Design review of a minibinder against a Caenorhabditis Skp1-related protein

The target is a Skp1-related protein from Caenorhabditis, of a family known for its adaptor role in SCF ubiquitin ligases.

Target sequence: MNTTYAAQADDRHTNYIIQTLNGDQFKVTFKILGQSITFANAISKNHSESTPIRVPQIDTPTMEKVLEWCSRHKDDAPYNMNRKNKRPLVLPRWDKAFFDDMSSQQLFDVLSAVTHLKIPKLMDYMCKIIGTFASKKTSEDLKLLFEDNEGAGPASDQPGPSTA

The site is mostly helical. Its nonpolar surface includes target F108, L111, M123, C127, I130, A134 and F146, bordered by the charged D59, D109, K118 and K128. The binder has 71 residues and meets the site mainly with its first two helices.

Starting design: DEEEELKEFIRFLVEPLIEEMKRNGMSKEKIKEFMYSLYDRLFEREKKFISKEALERLKKYFKDLVEERLK

The predicted pose of the binder on its target:
Amino acid sequence: MNTTYAAQADDRHTNYIIQTLNGDQFKVTFKILGQSITFANAISKNHSESTPIRVPQIDTPTMEKVLEWCSRHKDDAPYNMNRKNKRPLVLPRWDKAFFDDMSSQQLFDVLSAVTHLKIPKLMDYMCKIIGTFASKKTSEDLKLLFEDNEGAGPASDQPGPSTA
Amino acid sequence: DEEEELKEFIRFLVEPLIEEMKRNGMSKEKIKEFMYSLYDRLFEREKKFISKEALERLKKYFKDLVEERLK
Repeated sequence: MNTTYAAQADDRHTNYIIQTLNGDQFKVTFKILGQSITFANAISKNHSESTPIRVPQIDTPTMEKVLEWCSRHKDDAPYNMNRKNKRPLVLPRWDKAFFDDMSSQQLFDVLSAVTHLKIPKLMDYMCKIIGTFASKKTSEDLKLLFEDNEGAGPASDQPGPSTA
Repeated sequence: DEEEELKEFIRFLVEPLIEEMKRNGMSKEKIKEFMYSLYDRLFEREKKFISKEALERLKKYFKDLVEERLK
């Protein structure tokens, strides 16, 4: 599906407000948000510039990472999800560093957000990174990685309680 | 149609991800284990916003697609 949203958006410099799970708000241009099919569809439905687009599935740290990537890529050519050749992607240096700075928990949180926001190019880049990441793990490591993210489990990267 | 759009993105996730894991030498069994665990992680928060029936249809679609790509 080759979709351009330029004809439905007023001005690529028009700002919209998005609101995360945490209630934090971001004022972002359509040039950045339009890389997301989900945001583009919400905006094309006559969304008011002053009314936040609510995204309760995505927390603030995750949205910050997504918006950072989208801001970096706002001038990219339109991306075709139905590539003919399926050739391996070669990630640019900036993108590789961007993902290398993420913990595994952040990486999967961003992947979940990208699935919801439907950002085609970011999805392809993340599949490249995650496919490589998964290949370096043993089956036991993979079990531990997914086993417990529902609470403060032992796989959490959060610091433990500290005593003064 | 939100469910159909999610299926489209499931395809765009599953196909390239499996291809990359195969390229990296992962066994079919390891790929299957990873993909099934990944599904639960991907929709962890969306369970609140998607009916149980829709989630079950999406899970079946995801698993069927994984099985097909590993044949």

Every structure and effect on binding described here comes from computation, and none from measurement. Mutations always refer to the binder, and each variant is built on and compared with the working design, the best up to that point.

R23E reverses the charge of a helix 1 residue with no steady target contact. The change is computed to be neutral and is not kept. The glutamate also stays free of the target, which probably explains the indifference.

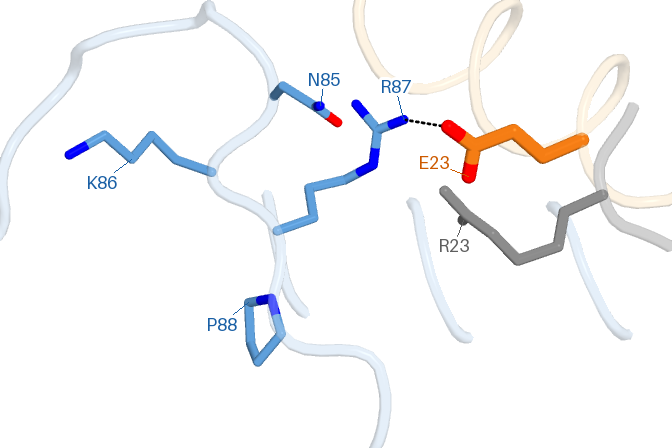
R23E near target K86 and R87, with the old side chain in gray, the new one in orange and target residues in blue. Dashes in these pictures mark polar contacts in a single prediction; the text goes by what most predictions agree on, which may be fewer bonds.

L17F replaces a helix 1 leucine lying against target C127 and I130. This variant is computed to be favorable and becomes the working design. The phenylalanine keeps both partners and reaches target L111, suggesting that the larger ring fills nonpolar space the leucine leaves open.

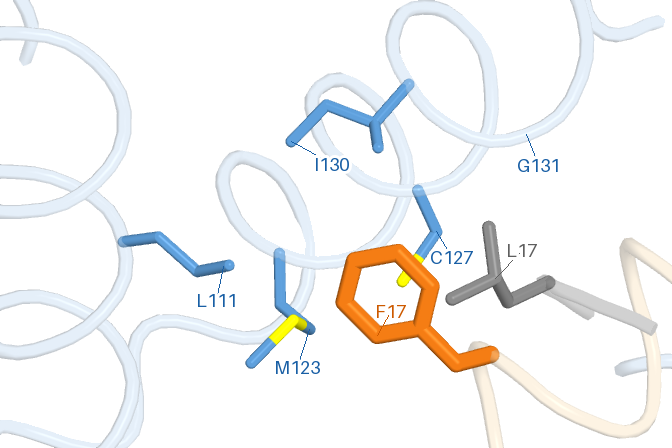
L17F with target L111, C127 and I130.

L13Q puts an amide where a helix 1 leucine touches target L111. It is computed to be unfavorable, so the leucine stays. The glutamine leaves L111, hydrogen-bonds to target T115 and rests against target M123. One hydrogen bond may not repay the cost of stripping water from an amide in these particular surroundings.

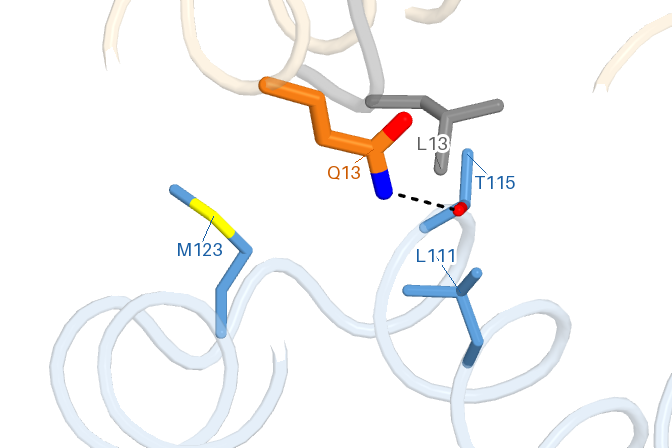
L13Q with target L111, T115 and M123.

F34N removes a helix 2 ring that sits on target I130, A134 and F146. The computed effect is neutral, and F34 is retained. The asparagine only grazes the target, while binder R41 gains contacts with target E147 and D148. These may offset the lost packing.

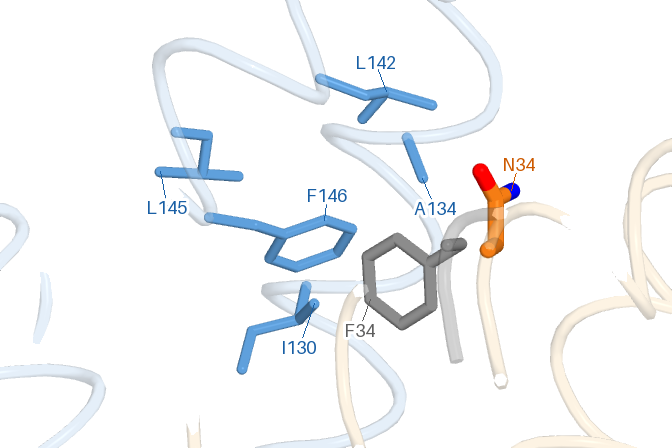
F34N with target I130, A134, L142 and F146.

P16N+R23E+Y61H changes a helix 1 proline touching target R83, M123 and C127, an arginine that now brushes target L89, and a helix 3 tyrosine with no steady target contact. Together they are computed to be favorable, and all three join the working design. Of the new residues only N16 touches the target, at C127, while binder E5 gains a hydrogen bond to target N41 and binder L6 and F9 meet target K118. Removing a proline, which lacks a backbone hydrogen-bond donor, could let the helix settle better, but no variant isolates that mutation.

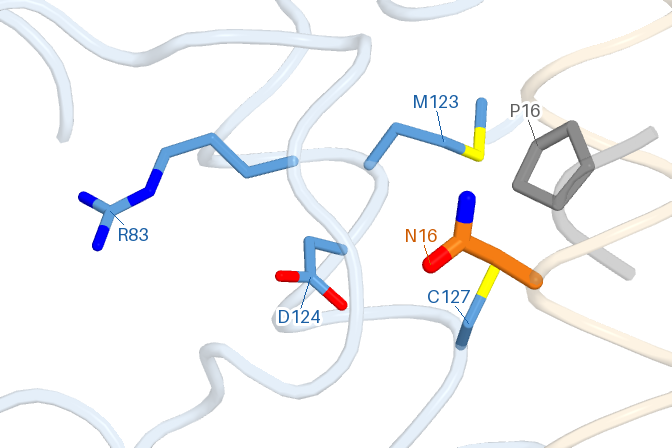
P16N with target R83, M123, D124 and C127.

R41K shortens a helix 2 arginine that lies across target F108 and F146 and forms a salt bridge with target D109. The swap is computed to be unfavorable and is dropped. Lysine keeps both aromatic neighbors and hydrogen-bonds to the F146 backbone, but D109 pairs with binder R45 instead. Binder F34, L38 and L42 each lose some nonpolar contact, so the cost may lie in how the whole helix sits.

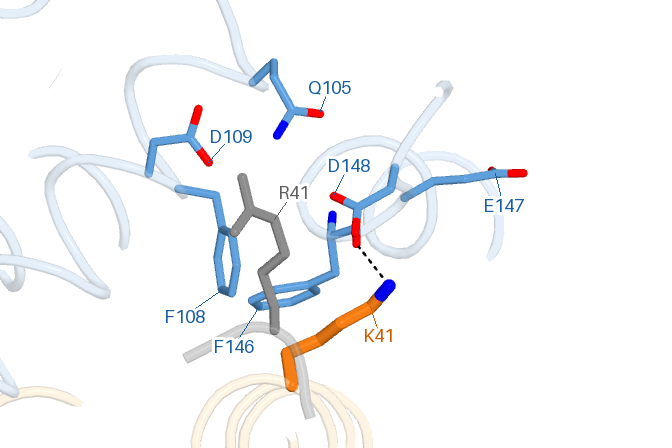
R41K with target F108, D109 and F146.

L6T+E20N+R41K combines that swap with changes to a leucine touching target K118 and a glutamate that bridges to target K128 and touches target G131. The set is computed to make little difference and is not adopted. Binder T6 hydrogen-bonds to K118, N20 lies against target C127 and K128 without a salt bridge, and K41 behaves as before. The helix 1 mutations apparently offset the lysine, though their shares cannot be separated.

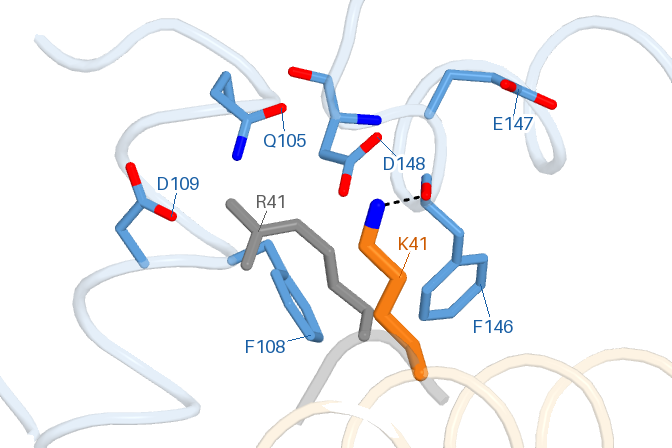
R41K with target Q105, F108, D109 and F146.

E8L+L38F+E46L alters a helix 1 glutamate that skims target M81, a helix 2 leucine against target F108 and F146, and a helix 2 glutamate hydrogen-bonded to target H116. The result is computed to be strongly unfavorable, and the variant is discarded. Binder L8 still only skims M81, F38 adds target L111, and L46 trades the hydrogen bond for contact with target T115. Binder R41 loses its salt bridge, and L42 its contacts with target L111 and S112. Crowding by the new ring and the loss of polar pairings are both plausible causes.

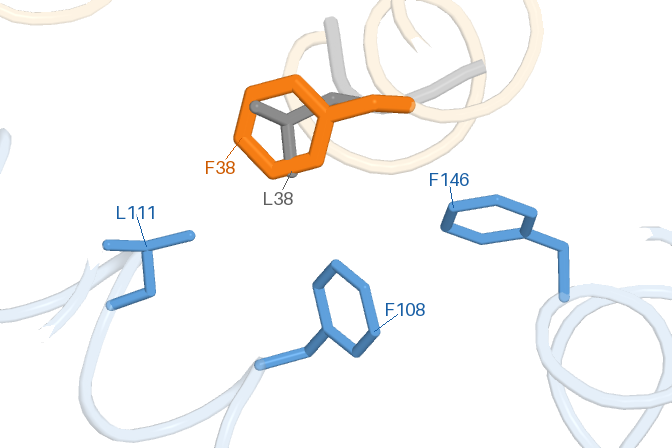
L38F with target F108, L111 and F146.

L13Q returns on the current working design, where the leucine contacts target T115 and M123. Here it is computed to be neutral, and it is not kept. The glutamine again hydrogen-bonds to T115 and touches M123. This time there is no contact with target L111 to give up, which may explain the milder outcome.

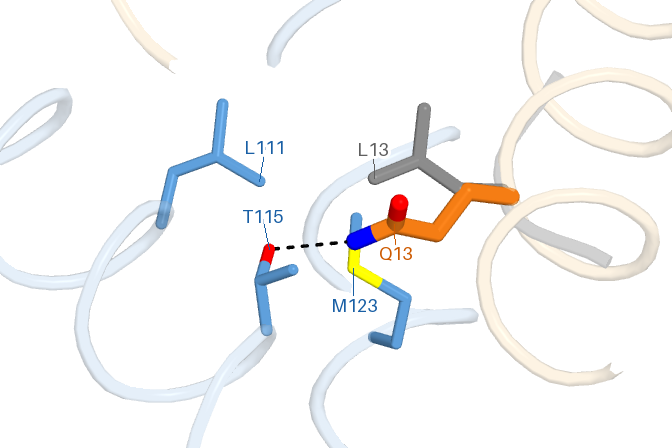
L13Q beside target L111, T115 and M123.

F12I exchanges a helix 1 ring lying among target Y79, M81, P120 and M123 for a smaller, branched side chain. Binding is computed to be about the same, so F12 remains. Isoleucine holds M81 and M123, and binder N16 gains a hydrogen bond to target D124, perhaps making up for the reduced coverage.

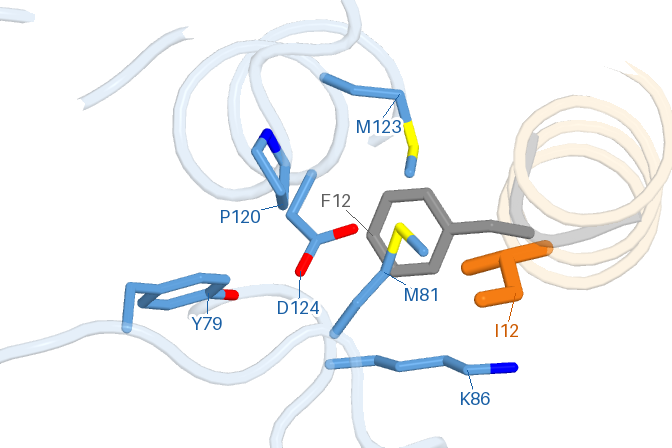
F12I with target Y79, M81, P120 and M123.

F12W+L38R+R41K enlarges that same ring, puts a charge in place of the leucine on target F108 and F146, and replaces the arginine paired with target D109. This combination is computed to be strongly unfavorable and is rejected. Binder W12 keeps the old partners and adds a hydrogen bond to the target M81 backbone, whereas R38 and K41 both lose target F146. Placing a charge against an aromatic patch at position 38 is a likely cost, but R41K is unfavorable alone and the tryptophan is not tested separately.

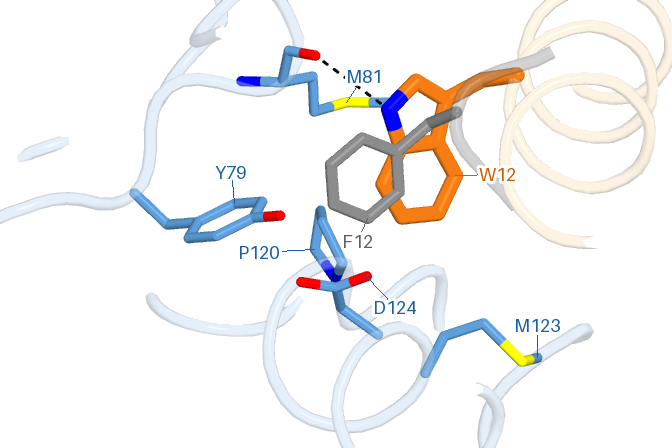
F12W with target Y79, M81, P120 and M123.

L6V trims the leucine that touches target K118 near the start of helix 1. It is computed to be neutral, leaving the working design as it is. Valine reaches the same lysine, so a shorter side chain seems sufficient.

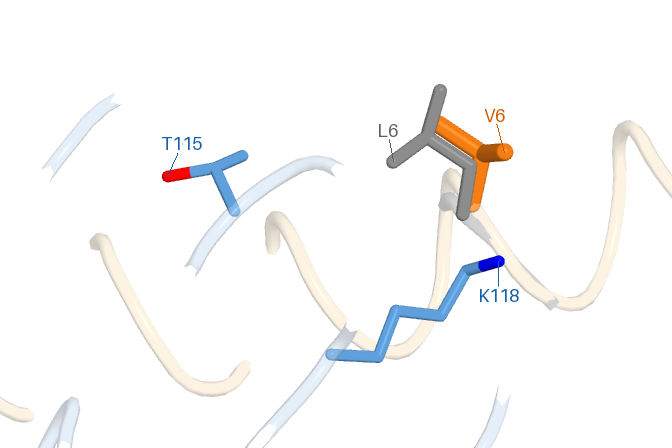
L6V with target T115 and K118.

F9Y adds a hydroxyl to a helix 1 ring surrounded by target M81, T115, K118, I119, P120 and M123. No clear change is computed, and F9 stays. Tyrosine retains M81, K118 and P120, while binder E5 gains a salt bridge to K118. Such gains along the helix may balance the ring's lost contacts.

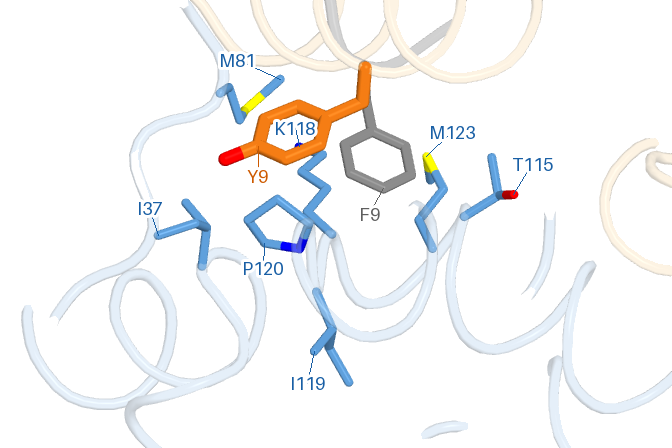
F9Y with target M81, T115, K118 and P120.

E20D+S37D+R45K changes the glutamate paired with target K128 and two helix 2 residues, a serine on target F146 and an arginine paired with target D59. The trio is computed to be neutral and is set aside. Binder D37 and K45 preserve the old contacts. Binder D20 bridges to target K86 and hydrogen-bonds to the K128 backbone, but approaches the like-charged target D124, so attraction and repulsion may roughly cancel.

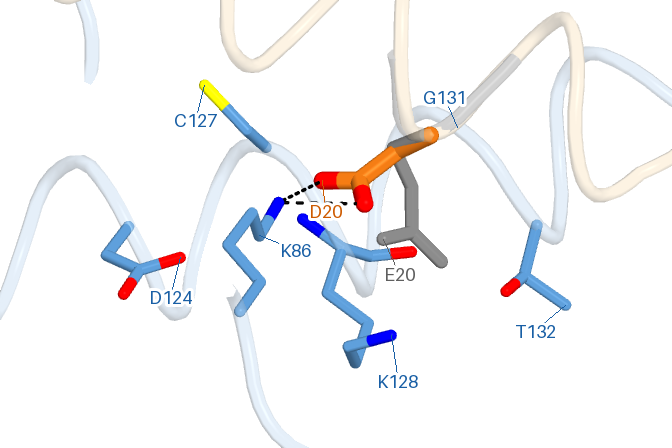
E20D with target K86, D124, C127 and K128.

R41M removes the charge from the residue spanning target F108, F146 and D109. This is computed to be neutral, and arginine is retained. Methionine covers both rings, and binder R45 takes over D109. A salt bridge from position 41 therefore appears dispensable. Binder L38 and L42 lose packing much as they do with R41K, so the contacts do not fully explain why lysine fares worse.

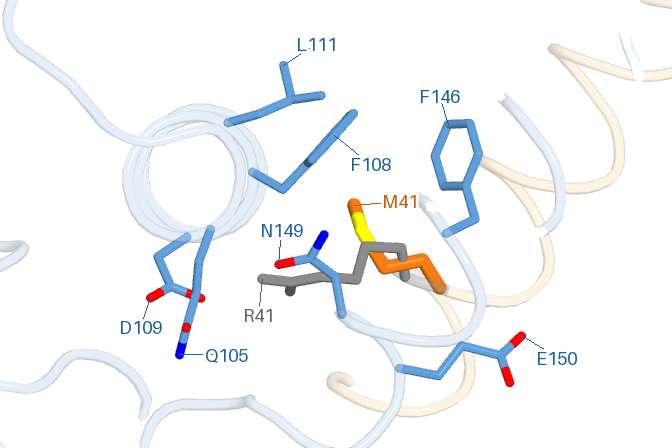
R41M with target F108, D109 and F146.

N16Y+F43D+R45L replaces the asparagine on target C127, a helix 2 phenylalanine on target T115, and the arginine bridging to target D59. The variant is computed to be strongly unfavorable and is not carried forward. Binder Y16 hydrogen-bonds to target Y79 and touches D124 and C127, D43 has no steady partner, and L45 moves onto target F108 and S112. Losing the phenylalanine's packing, the salt bridge or both could account for the decline, though a cost from the tyrosine cannot be excluded.

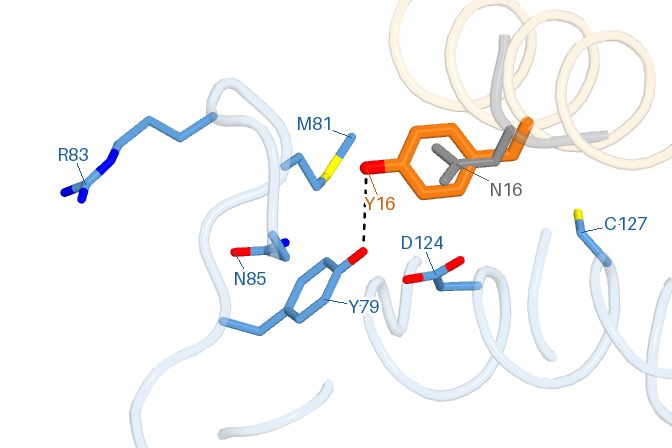
N16Y with target Y79, D124 and C127.

The best design overall carries P16N+L17F+R23E+Y61H, and its binding is computed to be far more favorable than that of the start, with a confidently predicted interface.

Final design: DEEEELKEFIRFLVENFIEEMKENGMSKEKIKEFMYSLYDRLFEREKKFISKEALERLKKHFKDLVEERLK

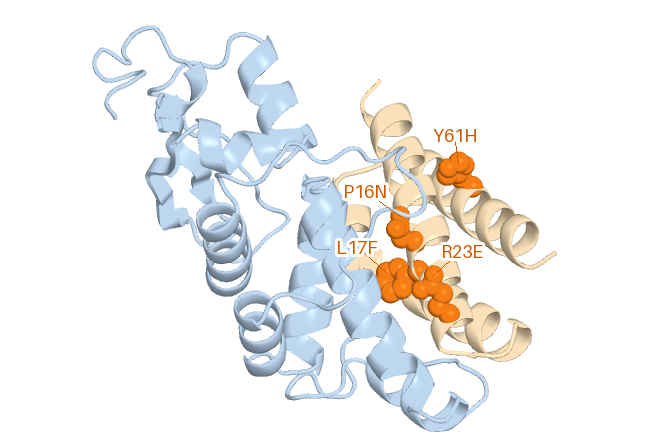
The final complex, with the target in pale blue, the binder in pale orange and the side chains of P16N, L17F, R23E and Y61H as orange spheres.

The predictions favor a binder that lays two largely nonpolar helix faces on this site. On helix 1, the clearest preference is for an aromatic ring at position 17, reaching target L111, C127 and I130. Binder F9, F12 and L13 cover the area around target M123, with tyrosine tolerated at 9 and isoleucine at 12, while glutamine at 13 is at best neutral. Asparagine in place of proline at 16 is supported only together with E23 and H61.

On helix 2, the predictions favor leucine at 38 and arginine or methionine at 41 against target F108 and F146, with binder L42 and F43 continuing the nonpolar face. At the edge, they are consistent with keeping a positive residue at 45 for target D59 and a hydrogen-bond partner at 46 for target H116. Binder positions 6, 20, 34 and 37 appear more forgiving. The changes to avoid are lysine alone at 41 and, less certainly because they occur only in combinations, a bulky or charged residue at 38, an acid at 43, and leucine at 45 or 46.